# Mutating a minibinder against a winged helix-turn-helix protein

The site posed a problem of mixed chemistry: a binder had to cover a small nonpolar patch while accommodating the positive charges, histidines and serines around it. The target was a winged helix-turn-helix domain-containing protein from Actinomycetes, and the binder was a 68-residue helical minibinder.

Target sequence: MPPAPFRAQRSPSDRPCQSKHAPANIHLQVLEAGVDEDIPTGDELVALLATLASPHRMRVVAALAGGRNYVSQLARDLGISRALLQVHLKKLEASGLVVSSLEVSEDGKAMNYYELVPFSVRLTPETIERASATLTP

Starting binder: SSSKMNREEKKKLLKKYKKELREIAREKGIPEDELEDILEVLEELIEKNPPNEEIYEKFVDEVAEYYD

Computed backbone of the complex, before any changes:
């Protein structure tokens, strides 16, 4: 289990600036207000794990790891229909792991792009213990 | 009403295929929150397409196969 295999980060600026160790993606943990920038709240960790506990959604994340992509191409890359891909993208977007944008290509076509929100979570019994302190009933 | 003929048929198709998707979710163990997303996509498909059952049958079949 690599501590930061993703190691970096933000798709709009993959490596252009710097893909530092602990990128802004720890904000998945509401870390902009968190006590520990590396540790999500318990409820956030549960939501993150539930979202990623799907080989299907892991494949979507992996396909976006190299950069943003538009929906039709992403569906072709994954070998699934656009409709089924939308199921997974809705879940990922609701969890804050992807964002979408609508752009007009040079030939005038509207392109619905998705890109990862960089994230990095270290899972150990210790980090789970600390996150568990904020679980709601 | 005449301008809503496809709408009434779409409501009928939605009811039919929601029932099928709920059964598939029970059989495959699809979590409830994920089923909600699947049903939402079905609604969008039916709203944006003609009442062509082939479209919805293919979506239902793909869901069943993908969650095998």
């Amino acid at each position: 289990m690599p501590p930061a295999p993703f190691r970096a980060q933000r798709s709009p600026s993959d490596r252009p600036c710097q893909s530092k160790h602990a990128p802004a993606n720890i904000h998945l943990q509401v870390l902009e207000a968190g006590v520990d920038e590396d540790i999500p709240t318990g409820d956030e960790l549960v939501a993150l794990l539930a979202t990623l506990a799907s080989p299907h959604r892991m494949r979507v994340v992996a396909a976006l790891a190299g950069g943003r992509n538009y929906v039709s191409q992403l569906a072709r890359d994954l070998g699934i229909s656009r409709a089924l891909l939308q199921v997974h993208l809705k879940k990922l977007e609701a969890s804050g792991l992807v964002v979408s944008s609508l752009e007009v290509s040079e030939d005038g076509k509207a392109m619905n792009y998705y890109e990862l929100v960089p994230f990095s979570v270290r899972l150990t019994p210790e980090t789970i213990e600390r996150a568990s302190a904020t679980l709601t009933p | 009403s005449s301008s809503k003929m496809n709408r009434e048929e779409k409501k009928k198709l939605l009811k039919k295929y929601k029932k099928e998707l709920r059964e598939i979710a029970r059989e495959k163990g699809i979590p409830e929150d994920e089923l909600e997303d699947i049903l939402e996509v079905l609604e969008e498909l039916i709203e944006k397409n003609p009442p062509n059952e082939e479209i919805y049958e293919k979506f239902v079949d793909e869901v069943a196969e993908y969650y095998d």

All structures and binding effects described here were inferred by computation, not measured.

Binder helix 2 laid Ile38, Val41 and Leu45 against the target helix bearing Ala83 and Val87, while its acidic residues paired with target Arg57, Lys90 and Lys91. Binder helix 3 contributed Phe59, Glu62, Tyr66 and Tyr67. Each trial mutated the best binder so far, called the template, and was compared with it.

Trial 1. E62N lowered the binder's predicted affinity. Binder Glu62 had hydrogen-bonded to the side chain and backbone of Ser81, in a target loop, and rested against target Leu84. The variant could not be placed reliably, but the shorter, neutral asparagine may have been unable to keep those bonds.

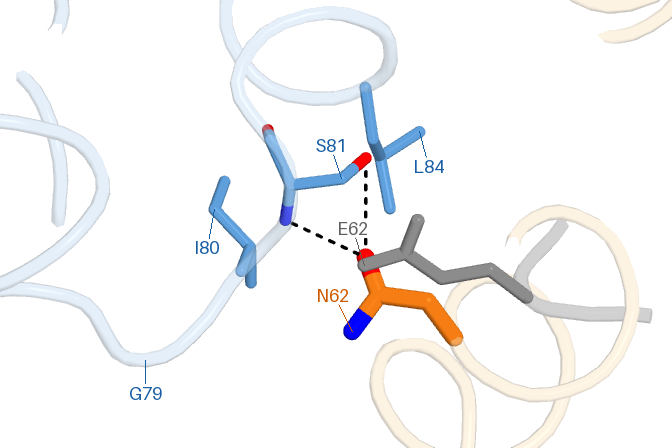
E62N beside target Ile80, Ser81 and Leu84, with the old side chain gray, the new one orange and target residues blue. Here and below, any dashes link polar atoms that lie close in one sampled model; only those that persist from model to model count as bonds in the text.

Trial 2. After V63I and Y66E, the modelled complex was about as strong as before, and the template was kept. Binder Val63 had grazed target Leu84, whereas isoleucine packed against Ala83 and Leu84. At binder position 66, glutamate gave up tyrosine's contacts with target His56 and His88 and hydrogen-bonded to the Ser81 backbone. The binder shifted, losing the salt bridges from its Asp33 and Glu34 and gaining one from Asp37, so gains and losses may have cancelled.

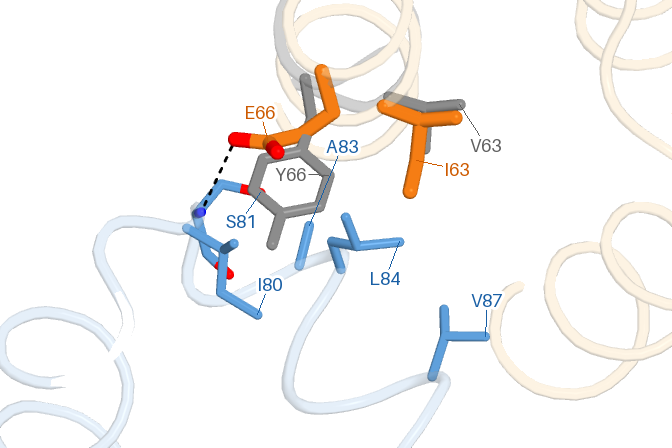
V63I and Y66E near target Ser81, Ala83 and Leu84, with the old binder laid onto the new pose.

Trial 3. The E62M and Y66S variant was assessed next, and its predicted binding was weaker than the template's. No dependable complex emerged. Methionine probably could not replace glutamate's hydrogen bonds to target Ser81, and serine offered little of the surface that tyrosine had presented to target His56, Ile80, Leu84 and His88.

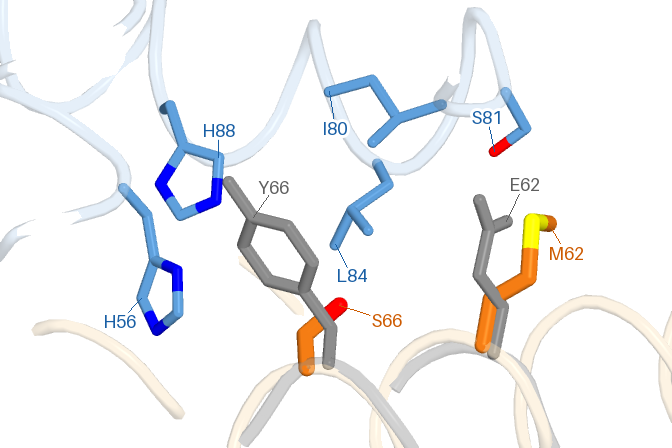
E62M and Y66S overlaid on the template's pose, near target His56, Ser81 and Leu84.

Trial 4. With V41I and L45F in place, computed binding was weaker than for the template. Binder Val41 had sat among target Ala83, Gln86, Val87 and Lys90, with binder Leu45 also touching that alanine. Both mutations added nonpolar bulk, which suggested crowding, although the variant's position was uncertain.

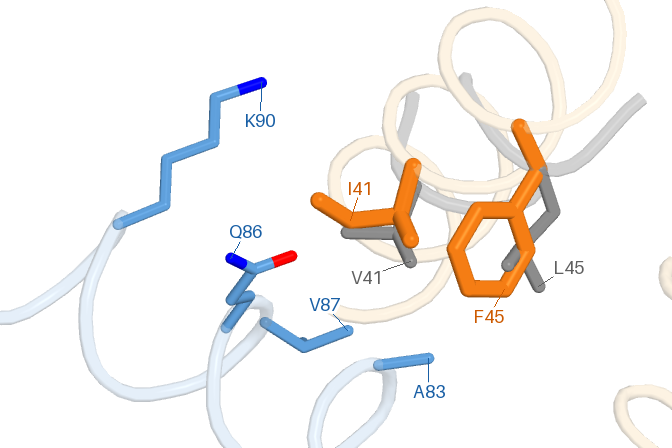
V41I and L45F with target Ala83, Gln86, Val87 and Lys90.

Trial 5. As long as it carried V41D and Y66H, the binder was expected to underperform the template. Its new contacts were unresolved. Aspartate may have been costly to bury beside target Val87, and histidine may not have reproduced tyrosine's hydrogen bonding to target His56.

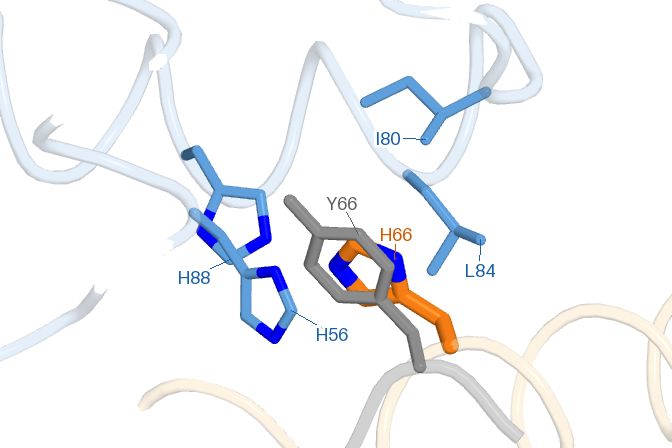
Y66H with target His56, Ile80, Leu84 and His88.

Trial 6. The effect of E62T was to reduce modelled affinity. No reliable binding geometry was found. Threonine can form hydrogen bonds but, like asparagine, is short and neutral, suggesting that glutamate's reach or charge mattered at target Ser81.

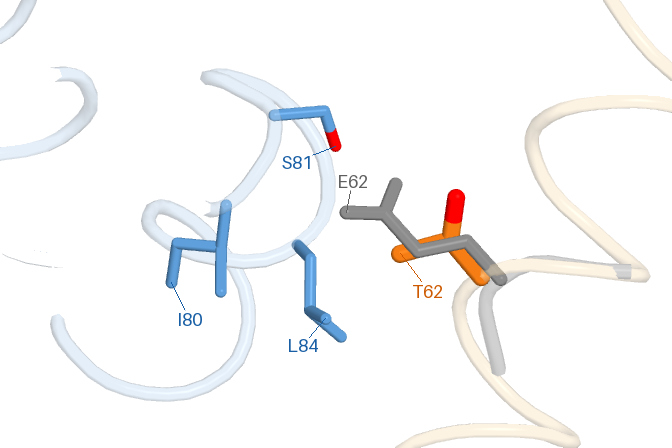
E62T overlaid on the template's pose, near target Ile80, Ser81 and Leu84.

Trial 7. Owing to V41W and Y66Q, the complex was predicted to weaken. Tryptophan was plausibly too large for valine's place against the target helix, while glutamine removed the ring that had lain against target His56 and His88. The variant had no trustworthy placement, and the two effects could not be separated.

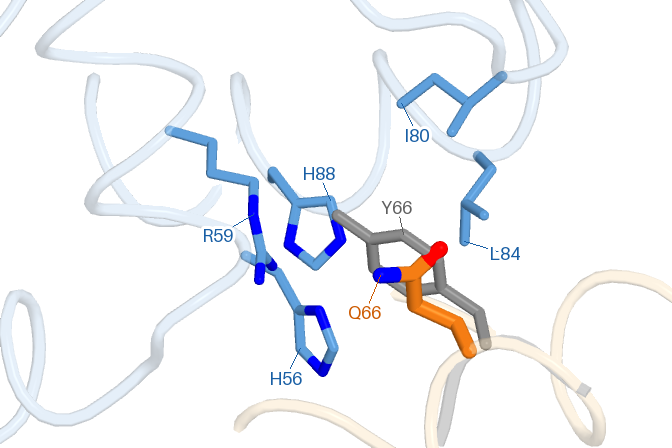
Y66Q overlaid on the template's pose, near target His56, Leu84 and His88.

Trial 8. For the F59M and E62L variant, computed binding was weaker than the template's. Binder Phe59 had rested on target Ala83. The new contacts were uncertain, but flexible methionine may have packed less well than the ring, and leucine's side chain could not hydrogen-bond to target Ser81.

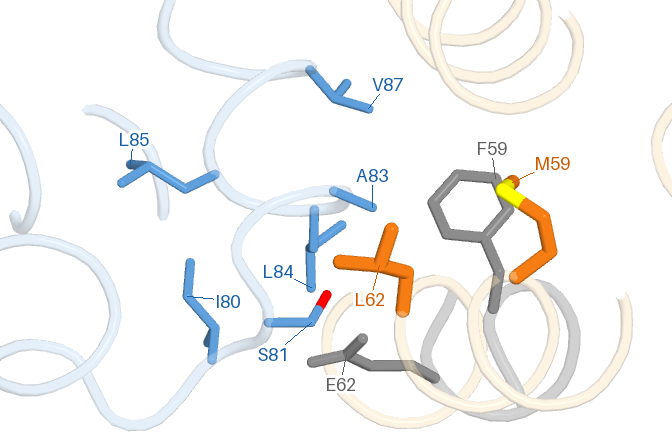
F59M and E62L overlaid on the template's pose, near target Ser81, Ala83 and Val87.

Trial 9. With E34P and V41L introduced, predicted binding fell below the template's. Proline removed the charge that had paired with target Arg57 and may have disturbed binder helix 2. Leucine may also have fitted valine's place poorly, though no clear arrangement was available to test either idea.

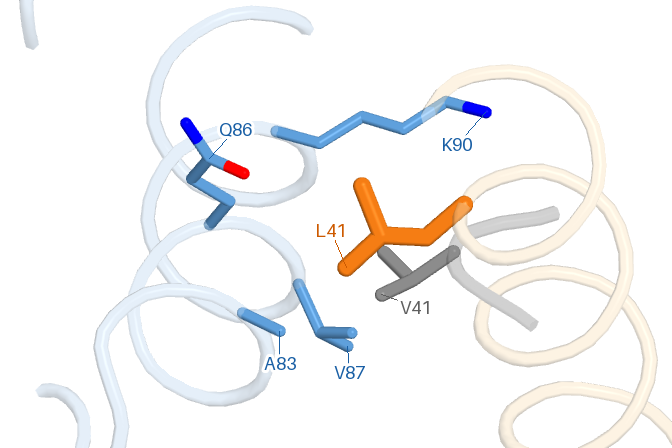
V41L with target Ala83, Gln86, Val87 and Lys90.

Trial 10. A binder that included E44S and E62V was expected to bind less well than the template. Its orientation remained undetermined. The likely costs were binder Glu44's salt bridge to target Lys90 and binder Glu62's hydrogen bonds to target Ser81.

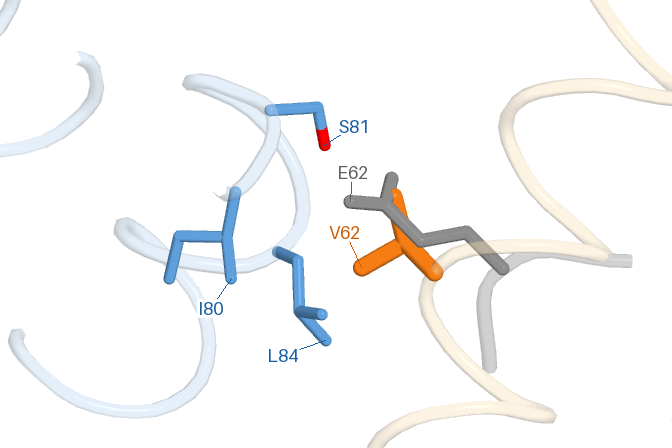
E62V overlaid on the template's pose, near target Ile80, Ser81 and Leu84.

Trial 11. Together, D37E and Y66L decreased predicted affinity. Binder Asp37 had lain against target Lys90, and glutamate kept its charge on a longer side chain. Leucine lacked tyrosine's ring and hydroxyl, perhaps a disadvantage beside the target histidines. The variant could not be positioned with confidence, and the starting binder remained the template.

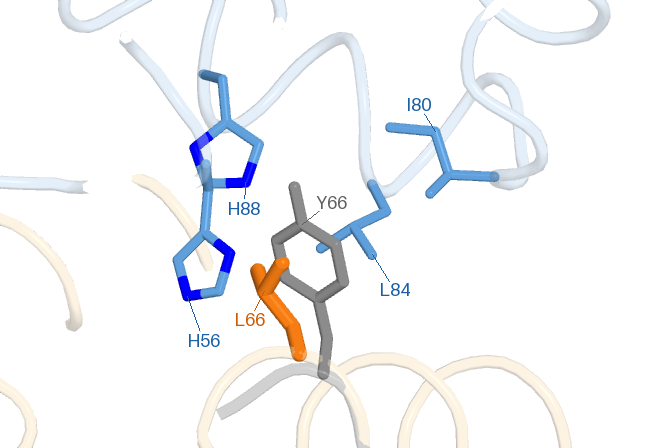
Y66L overlaid on the template's pose, near target His56, Leu84 and His88.

Trial 12. Owing to D37I and E53D, the modelled complex strengthened greatly, and this variant became the template. Where binder Asp37 had met only target Lys90, isoleucine packed against Val87, Lys90 and Lys91. Lysine carries its charge on a long hydrocarbon stem, so these residues plausibly formed a nonpolar ledge. Binder Glu62 lost its packing against target Leu84. Binder position 53, in helix 3, made no steady target contact before or after, making D37I the likelier cause, although neither mutation was tested alone.

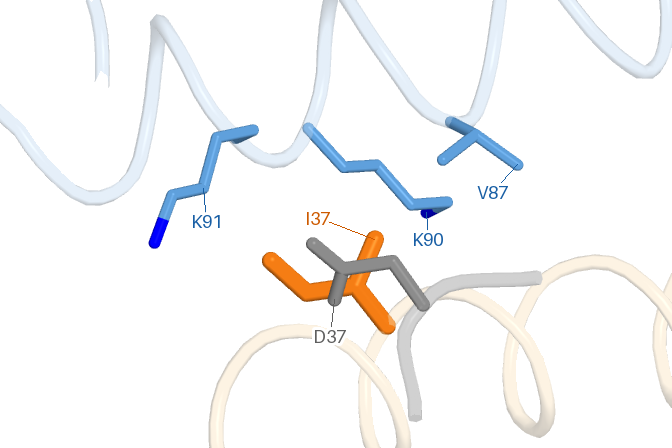
D37I with target Val87, Lys90 and Lys91.

Trial 13. When the F59W variant was assessed, its predicted binding was far weaker than the template's. In this template, binder Phe59 lay against target Ala83 and Val87. The larger indole may not have fitted there, but the variant gave no credible complex to confirm this.

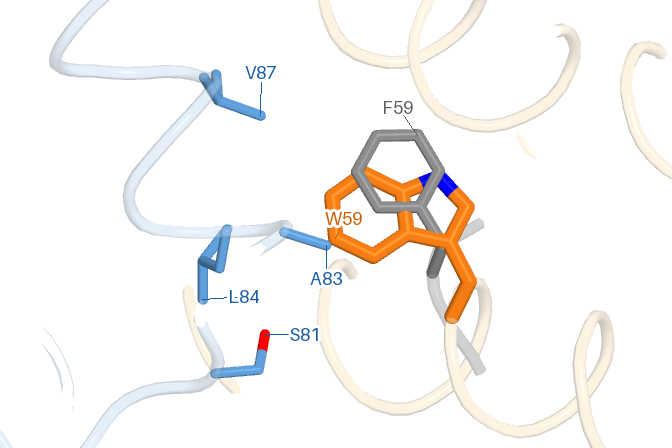
F59W with target Ser81, Ala83, Leu84 and Val87.

Trial 14. With I37V and F59V in place, computed binding was much weaker than for the template. Both mutations shortened binder side chains that had touched target Val87. Lost nonpolar packing was a reasonable explanation, although the new contacts could not be established.

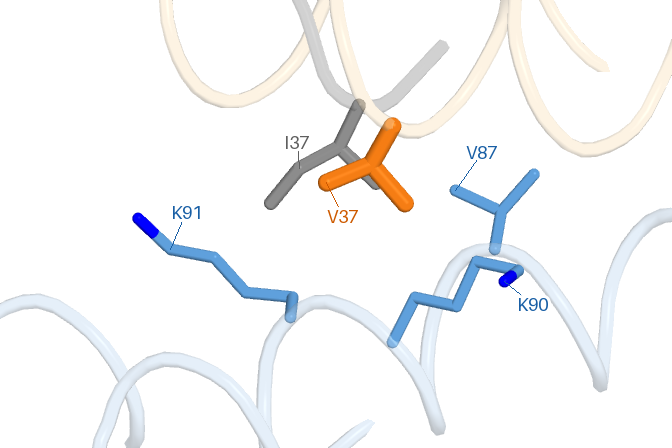
I37V with target Val87, Lys90 and Lys91.

Trial 15. As long as I38K and E40L were included, the binder was expected to fall far short of the template. Binder Ile38 had packed against target Val87, while binder Glu40 only brushed target Lys90 in this template. The variant's placement was unclear, but both mutations made the binder more positive opposite a basic surface, and lysine probably suited the nonpolar contact poorly.

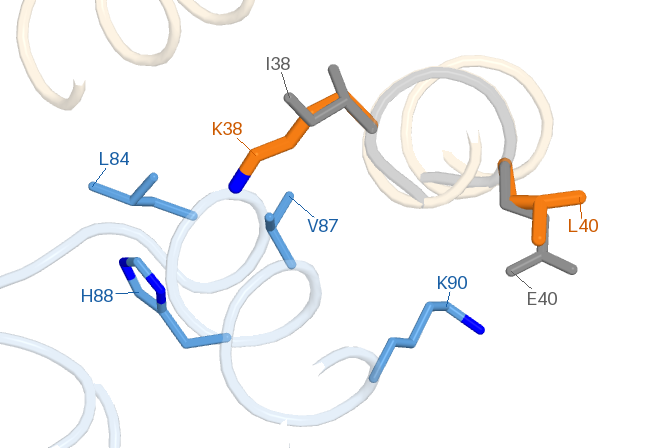
I38K and E40L overlaid on the template's pose, near target Val87, His88 and Lys90.

Trial 16. Y66E alone raised predicted affinity greatly and was carried forward. In the template, binder Tyr66 had hydrogen-bonded to target Ser54 and leaned on His56 and His88. Glutamate hydrogen-bonded to both target histidines and packed against them and Leu84. A carboxylate can accept hydrogen bonds from two imidazole rings, which probably explained the gain. In trial 2, alongside V63I and without D37I and E53D, the same glutamate had instead met target Ser81 in a shifted pose, so its value apparently depended on the rest of the binder.

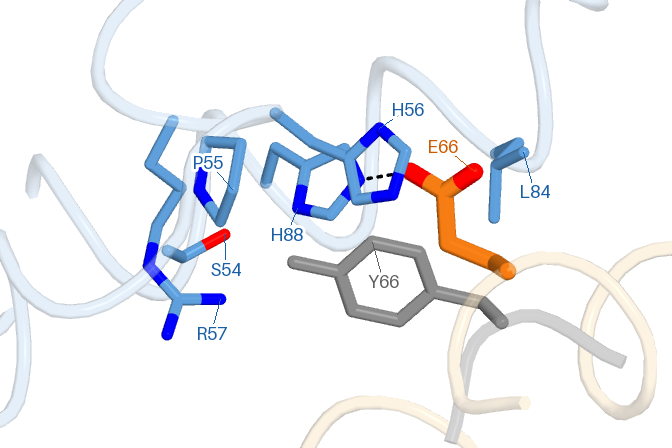
Y66E with target Ser54, His56, Leu84 and His88.

Trial 17. As a result of V63I, the complex was predicted to strengthen, and the mutation joined the template. Binder Val63 had made no consistent target contact here, whereas isoleucine just reached target Leu84 and Val87. The extra carbon may have filled a small gap, though such light contact did not fully explain the gain.

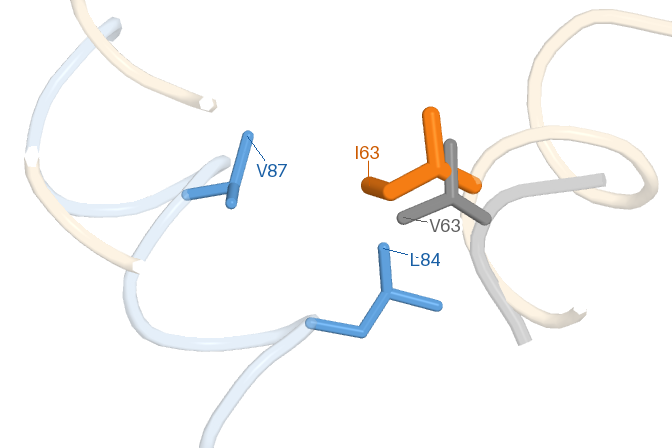
V63I with target Leu84 and Val87.

Trial 18. For the F59A variant, modelled binding was far weaker than the template's. Binder Phe59 had covered target Ala83 and Val87, but alanine only grazed Ala83, and binder Leu45 lost its packing there too. Binder Ile63 settled onto target Val87 and binder Glu34 gained a salt bridge to target Lys91, but these apparently could not compensate for the missing ring.

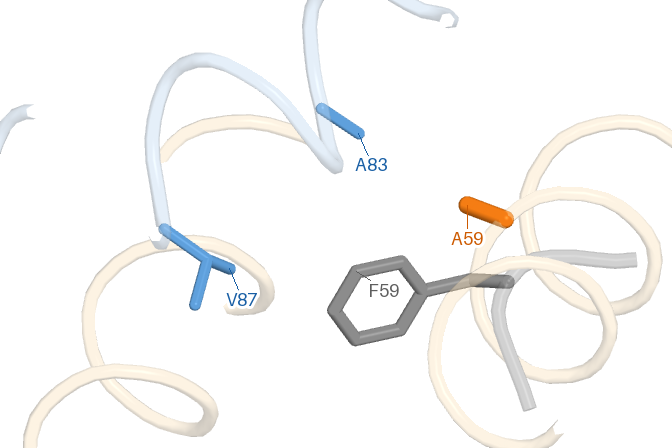
F59A with target Ala83 and Val87.

The best design was that of trial 17, carrying D37I, E53D, V63I and Y66E. It was predicted to bind far better than the starting binder, and its interface was modelled with confidence.

Final binder: SSSKMNREEKKKLLKKYKKELREIAREKGIPEDELEIILEVLEELIEKNPPNDEIYEKFVDEIAEEYD

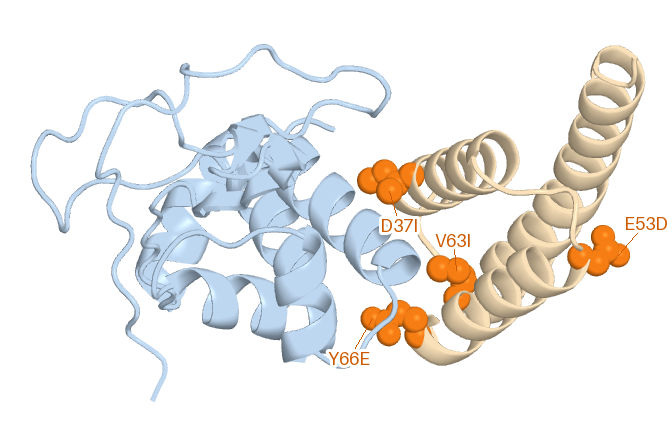
The whole final complex, with the target pale blue, the binder pale orange and the side chains that differ from the start as orange spheres.

Overall, the predictions favored a closely fitted nonpolar center over target Ala83 and Val87, built from binder Ile37, Ile38, Val41, Leu45 and Phe59, with Ile63 at its margin. Isoleucine at position 37 also covered target Lys90 and Lys91. Around this center they favored acidic binder residues: Glu62 for target Ser81, Glu66 for target His56 and His88 once D37I and E53D were present, and Asp33, Glu34, Glu40 and Glu44 for target Arg57, Lys90 and Lys91. They disfavored either enlarging or shrinking binder Phe59, and replacing binder Glu62 with a neutral residue. On the less certain evidence of paired mutations, they also argued against added bulk or charge at binder position 41, a positive charge at position 38, and removal of the acids facing the target's basic residues.